Q: The target is a stress-response A/B barrel domain-containing protein from Ignatzschineriaceae, possibly one domain of it: MVKHIVLVRFKKETSQAAIRAIFEKIRALESVLPTMQSFDYGLYNGAEARYKGFDYAFYMTFNNAQERDEYLVHPEHVKVGTELRSMLDPEGSESFFAFDYDTDLL

The starting binder is a nanobody: EVQLVESGGGLVQPGRSLTLSCAASGSDSGIYMYGWYRQAPGKQRELVAAIISGATNLADSVKGRFTISRDNAKNSIYLQMNSLRPEDTALYYCARSSEFSDFFGYWGQGTQVTVSS

Modelled complex:
Amino acid sequence: MVKHIVLVRFKKETSQAAIRAIFEKIRALESVLPTMQSFDYGLYNGAEARYKGFDYAFYMTFNNAQERDEYLVHPEHVKVGTELRSMLDPEGSESFFAFDYDTDLL
Amino acid sequence: EVQLVESGGGLVQPGRSLTLSCAASGSDSGIYMYGWYRQAPGKQRELVAAIISGATNLADSVKGRFTISRDNAKNSIYLQMNSLRPEDTALYYCARSSEFSDFFGYWGQGTQVTVSS
Repeated sequence: MVKHIVLVRFKKETSQAAIRAIFEKIRALESVLPTMQSFDYGLYNGAEARYKGFDYAFYMTFNNAQERDEYLVHPEHVKVGTELRSMLDPEGSESFFAFDYDTDLL
Repeated sequence: EVQLVESGGGLVQPGRSLTLSCAASGSDSGIYMYGWYRQAPGKQRELVAAIISGATNLADSVKGRFTISRDNAKNSIYLQMNSLRPEDTALYYCARSSEFSDFFGYWGQGTQVTVSS
């Protein structure tokens, strides 16, 4: 199983409604990418303030790396990703961090 | 610093072929998504093709005519364009994803493709 974890920091004053809307657009990618599984998202809720400035995360799984790569190059994913990027503060690696691992490679 | 330099554009007749090349320099050995975008005068930039590792995707308007590929040894990305049509006329840009992100963050200057009689 490949796990795809993404941490983000939204622009100051981005509404909760706008944040929910973009994450639900990401969830909706399941309709064109049925190999995308177990999608979920949420606000940081840690007991310690060690979140490195990221406020939200989302998560999905794939059966293997090929399915994850097919998700990444899909035009609908690239389109939704461009919209997400426009909502982040600031753009680039400081407000978006993707961490992927394969549970079969221990 | 990452630099992307496109080449291979030109003026060609309808039905002919071109190969666009994108030389990536200053990039580390990481795995990145690469793409080809195009922009015709008065139109928005559109994604034509994308590649990461062995996975590829092509816009519907170019499926069956265009192919994207990567040569890791040359750190180069190619767009093979066959059966060119006048509507393929555009400035073609190479792009690479930013570090640790799914976004395209690095862009070339573009190479012009003009398909005309």

How does it sit?

A: All structures and outcomes here come from computation, not from experimental measurement. Numbering is sequential along each chain, with no antibody scheme. The binder's CDR2, with M33 of CDR1 and framework L47, covers the target's helical surface from D69 to V78. CDR3 reaches target G81 and R85 and the strand from F96 to A98.

Q: The first step is G54S, in CDR2, where the glycine has no steady target contact. What happens?

A: The prediction is about level, so the start remains the working design. The serine hydrogen-bonds to target Q66, but an exposed bond may offer little over one with water.

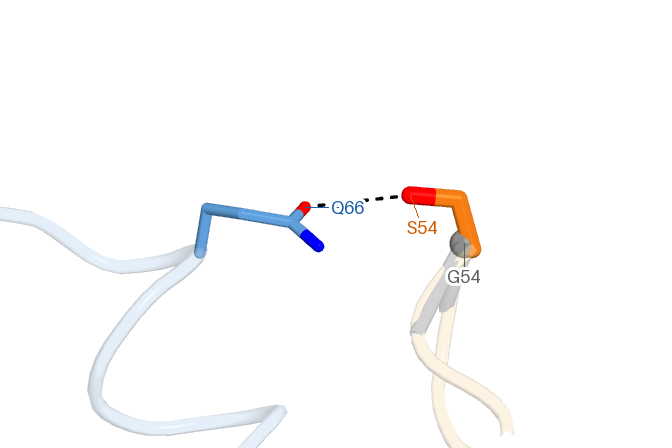
G54S beside target Q66, with the old residue in gray, the new one in orange and the target in blue. In every panel, a dashed line is a polar contact in that particular model; only those that persist from model to model count as bonds in the text.

Q: What about M33I? The methionine rests on target L72 and V73.

A: Predicted affinity falls, and the mutation is dropped. Isoleucine keeps only target L72, perhaps because a side chain branched next to the backbone fits less well here.

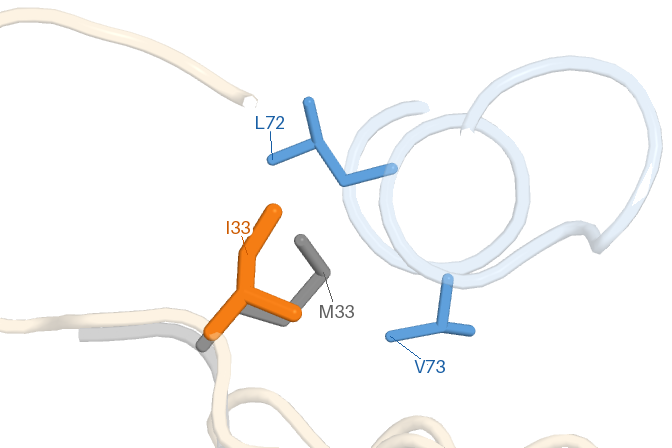
M33I with target L72 and V73.

Q: Next is I52L+N57D+F100Y. Binder I52 touches target D69, L72 and V73, and N57 touches V73 and P75. In CDR3, F100 lies on target F97 and pairs its backbone with that of A98.

A: The prediction hardly moves, and none is kept. The leucine loses target V73, the aspartate adds H74, and the tyrosine only grazes F96, without the backbone pairing. Binder L47 gains a contact while D102 loses some. The contacts don't explain why this evens out.

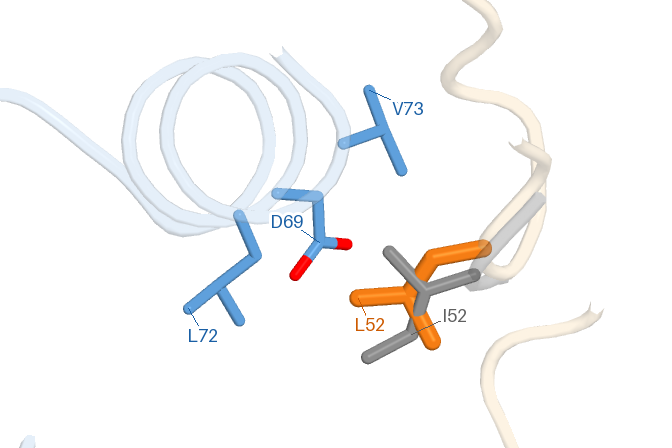
I52L with target D69, L72 and V73.

Q: And F103R? This CDR3 phenylalanine sits against target G81, R85, L88 and F96.

A: It is a large predicted loss and is discarded. No reliable bound arrangement emerges, so there are no new contacts to read. A positive charge probably suits neither the hydrophobic patch nor nearby target R85.

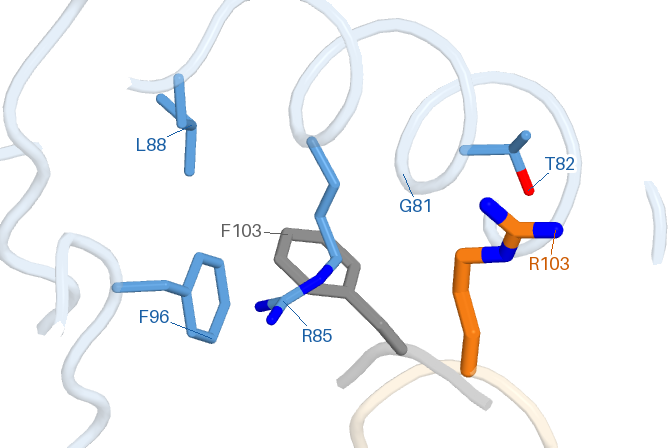
F103R with target G81, T82, R85, L88 and F96.

Q: How does S53D+A55Y+F104L fare? In CDR2, S53 brushes target D69, and A55 lies on D69 and E70. The backbone of binder F104 hydrogen-bonds to target R85.

A: It comes out far behind in the prediction, with no dependable placement, and is dropped. Aspartate might repel the acidic target patch, or tyrosine might crowd it, but the mutations cannot be judged separately.

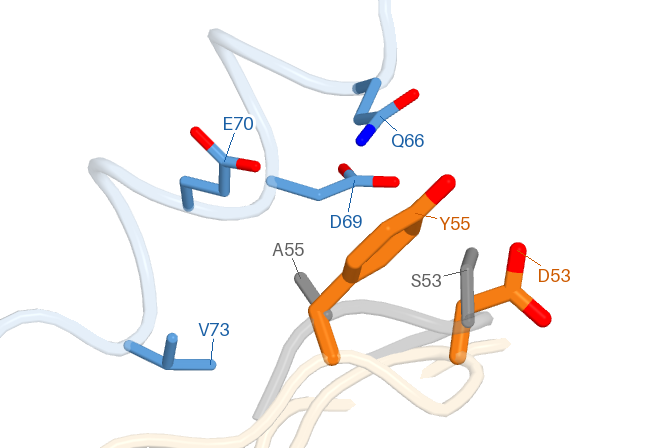
A55Y and S53D with target Q66, D69, E70 and V73.

Q: What does F103L do, replacing that same ring against target G81, R85, L88 and F96?

A: It gives a better predicted binder and becomes the working design. Leucine keeps all those partners but L88, while binder D102 shifts its packing from target H77 to L72. A smaller hydrophobic side chain may let the loop settle more comfortably.

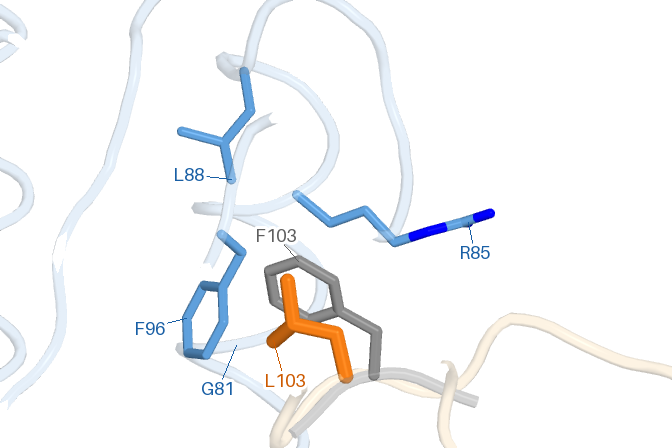
F103L with target G81, R85, L88 and F96.

Q: Then comes A50T+N57V+S101G+D102G. Binder A50 touches target V73, N57 touches V73 and P75, and S101 touches F96. Binder D102 hydrogen-bonds to target H4 and meets L72 and F96.

A: The modelled interaction gets much weaker, and the set is rejected. The binder's position becomes uncertain. Adjacent glycines may strip away packing and loosen CDR3, though the CDR2 mutations could also contribute.

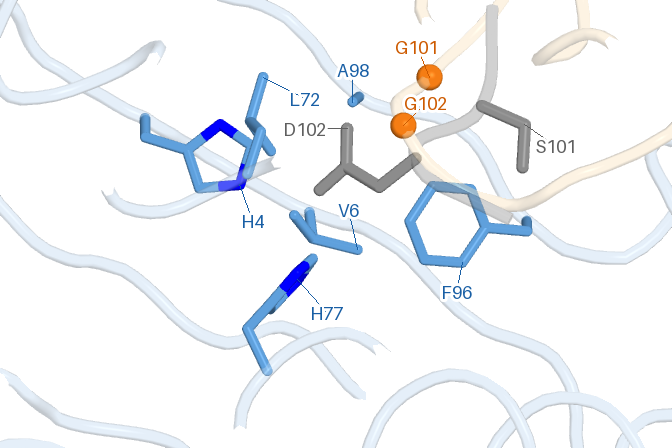
D102G and S101G with target H4, V6, L72, H77, F96 and A98.

Q: What about M33L, again at the methionine on target L72 and V73?

A: Predicted affinity rises, and it joins F103L in the working design. Leucine keeps target V73, whereas isoleucine kept L72. The two are isomers, so shape probably matters more than hydrophobicity alone, though the contacts don't show why leucine beats methionine.

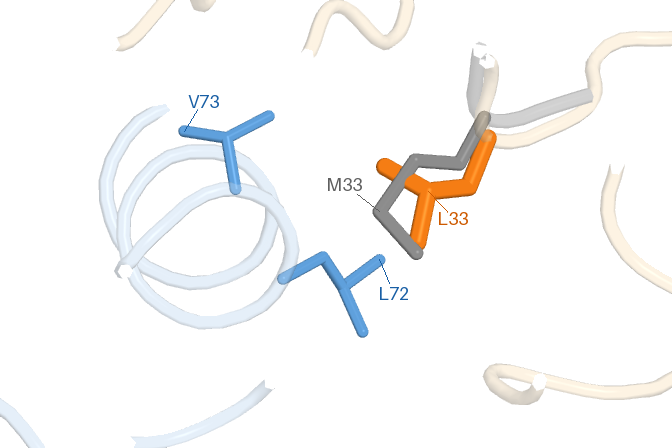
M33L with target L72 and V73.

Q: And I51Y+S101M+D102F? Binder I51 grazes target V73, S101 rests on F96, and D102 bonds to H4 while touching L72 and F96.

A: That is a poorer predicted binder and is not kept. The tyrosine still only grazes target V73, the methionine adds R85, and the phenylalanine retains only L72. Binder F100 moves onto target S93, losing F97 and the backbone bond to A98. Disturbed strand pairing could contribute, although its loss was tolerated in the step containing F100Y.

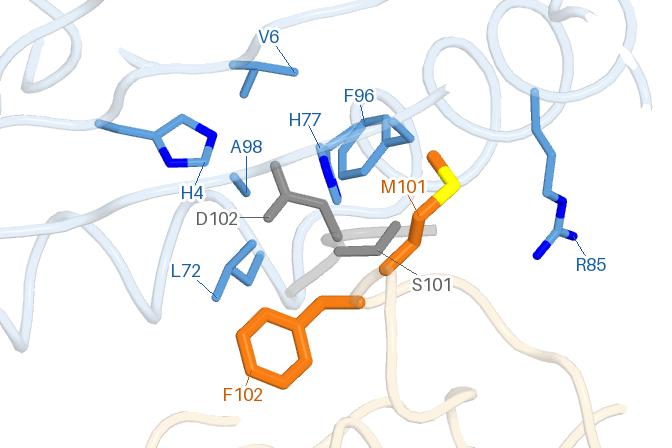
D102F and S101M with target H4, V6, L72, H77, R85, F96 and A98.

Q: Next is N57L+F100I+F104D. Binder N57 lies on target V73 and P75, and F100 engages F97 and A98. Binder F104 touches target V78 and bonds through its backbone to R85.

A: Predicted affinity falls sharply, so the working design stands. No trustworthy complex emerges. Putting a charge beside hydrophobic target V78 is one possible cause, but nothing isolates it.

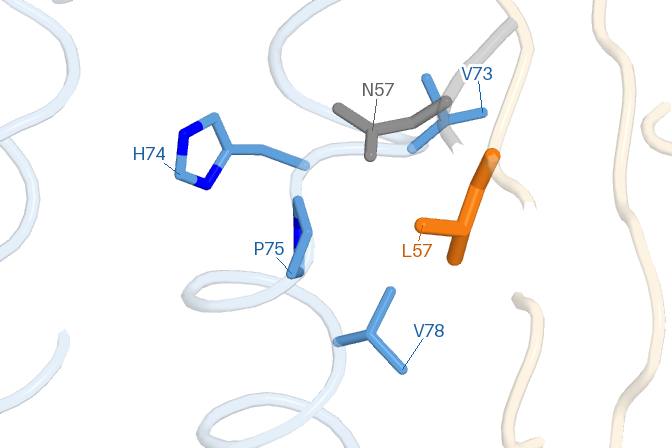
N57L with target V73, H74, P75 and V78.

Q: What about S53N+L58A+G105D? Binder S53 brushes target D69, L58 in CDR2 has no steady contact, and G105 in CDR3 just reaches target R85.

A: This is a predicted gain, and all three carry forward. The asparagine hydrogen-bonds to target D69, the alanine skims P75, and the aspartate forms a salt bridge with R85. Binder L33 and A55 ease off target V73 and E70, respectively. The new polar pairs plausibly outweigh that, though the credit belongs to the set.

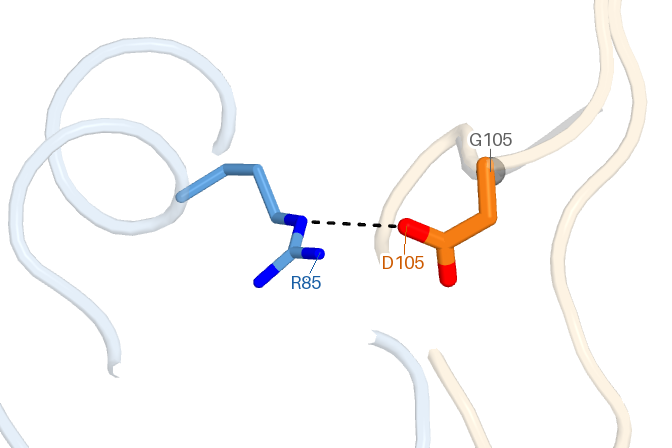
G105D with target R85.

Q: How does D28N+I31P+S98G+F100N do? Binder D28 and I31, in CDR1, have no steady contact. In CDR3, S98 skims target S93, and F100 has its F97 contact and A98 backbone bond.

A: It comes out ahead in the prediction and becomes the working design. The mutated positions keep the same contact pattern, so position 100 evidently needs no ring. Binder S101 now touches and hydrogen-bonds to target S93, and D102 switches its hydrogen bond from target H4 to H77. The benefit may come indirectly, through loop shape.

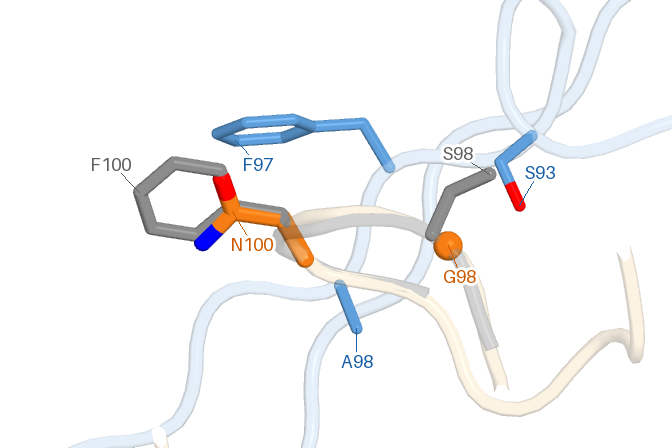
F100N and S98G with target S93, F97 and A98.

Q: And E99D? This CDR3 glutamate has only a faint contact with target S93.

A: Predicted affinity is about unchanged, and it is not adopted. Aspartate is just as peripheral. Binder N100 gains a hydrogen bond to the backbone of target A98, without evident benefit.

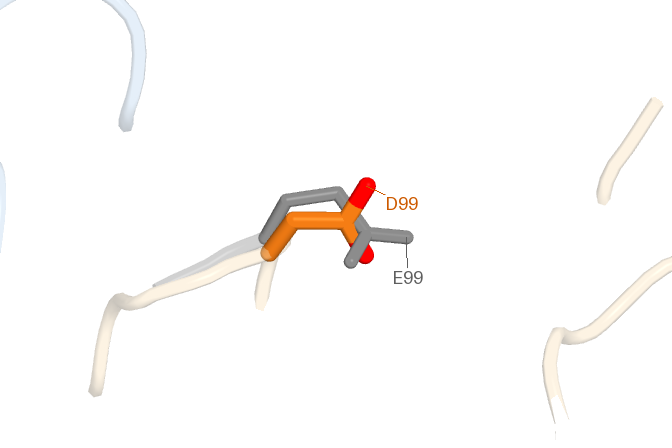
E99D, with no target residue near enough to draw.

Q: What about L33F+N57Y+A59G+F104I? Binder L33 now only brushes target L72 and V73, N57 lies on V73 and P75, and A59 skims P75. Binder F104 has its contact with target V78 and its bond to R85.

A: It is a much poorer predicted binder and is discarded. The phenylalanine meets target V73 and V78, the tyrosine keeps V73 and P75, and the glycine has no steady partner. The isoleucine keeps the backbone bond but loses target V78, and binder L47 loses P75. Larger rings may crowd this surface, or the ring at 104 may be missed.

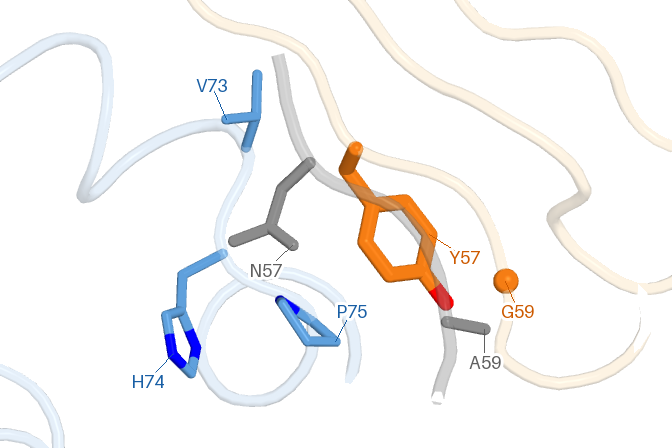
N57Y and A59G with target V73, H74 and P75.

Q: Then comes I51M+A59S+D102L+F104Y. Binder I51 and A59 graze target V73 and P75, respectively. D102 touches target L72, H77 and F96 and bonds to H77, while F104 engages V78 and R85.

A: The modelled interaction gets weaker, and none is kept. Positions 51 and 59 stay marginal. The leucine touches target L72, F96 and A98 but loses H77, and the tyrosine keeps only the R85 bond. Binder S101 and L103 lose target F96 and G81, respectively, which suggests a less snug CDR3.

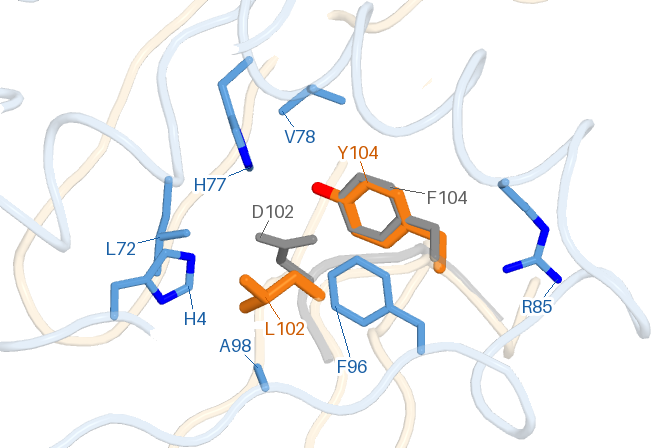
D102L and F104Y with target H4, L72, H77, V78, R85, F96 and A98.

Q: What does D102Y do alone, replacing those contacts with target L72, H77 and F96?

A: The prediction is roughly even, so aspartate stays. Tyrosine lies against target H4, L72 and A98 and hydrogen-bonds to target D100, apparently trading one set of contacts for a comparable one.

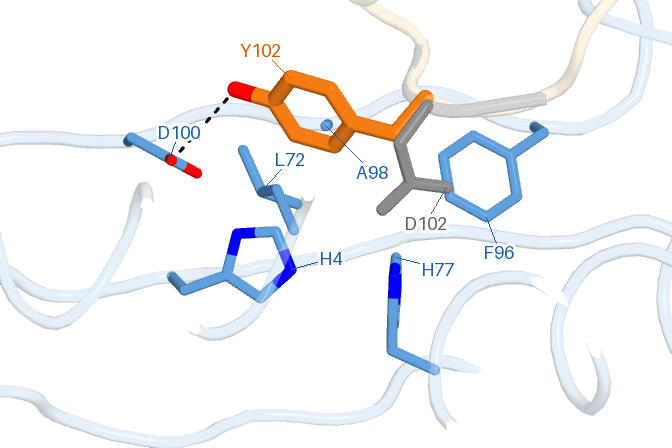
D102Y with target H4, L72, H77, F96, A98 and D100.

Q: And N28I+Y34M+N100F? Binder N28 and Y34, in CDR1, lack steady contacts, while N100 touches target F97 and pairs with the A98 backbone.

A: There is no clear predicted change, and the working design stands. The CDR1 positions remain uninvolved, phenylalanine keeps both contacts, and binder N53 adds packing against target D69. The backbone bond at position 100 seems to work with either side chain.

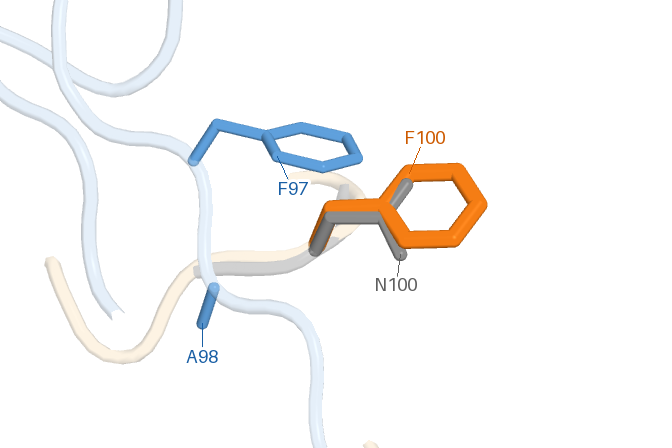
N100F with target F97 and A98.

Q: Which design is best overall?

A: The one carrying D28N+I31P+M33L+S53N+L58A+S98G+F100N+F103L+G105D. It is a far better predicted binder than the start, and its interface is modelled with confidence. Its sequence is: EVQLVESGGGLVQPGRSLTLSCAASGSNSGPYLYGWYRQAPGKQRELVAAIINGATNAADSVKGRFTISRDNAKNSIYLQMNSLRPEDTALYYCARSGENSDLFDYWGQGTQVTVSS

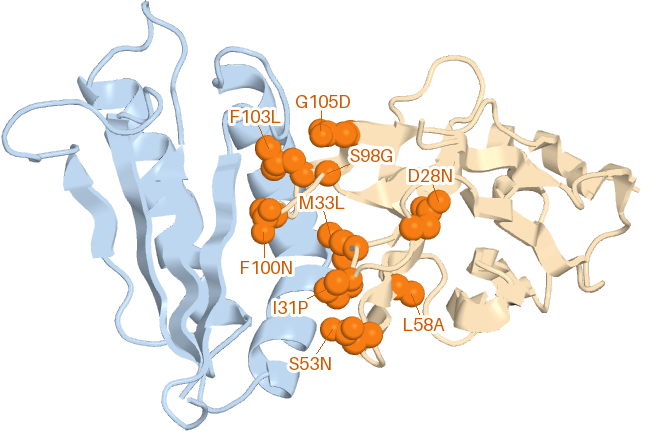
The whole final complex, with the target pale blue, the binder pale orange and side chains that differ from the start as orange spheres.

Q: What does this target want from a binder?

A: The predictions favor compact packing on the target's helical surface around V73, supplied by binder L47, A50, I52, A55 and N57, with CDR3 spanning target R85 and the strand from F96 to A98. Leucine is the preferred side chain among those tried at binder positions 33 and 103. Polar partners for target D69 and R85, namely binder N53 and D105, are favored as part of one set. Position 100 makes its backbone bond with asparagine or phenylalanine, and 102 accepts aspartate or tyrosine.

The predictions argue directly against arginine at 103 and isoleucine at 33. Every step that replaces F104, or puts valine, leucine or tyrosine at 57, is also a predicted loss. Those steps include other mutations, so keeping F104 and a small polar residue at 57 is the cautious reading.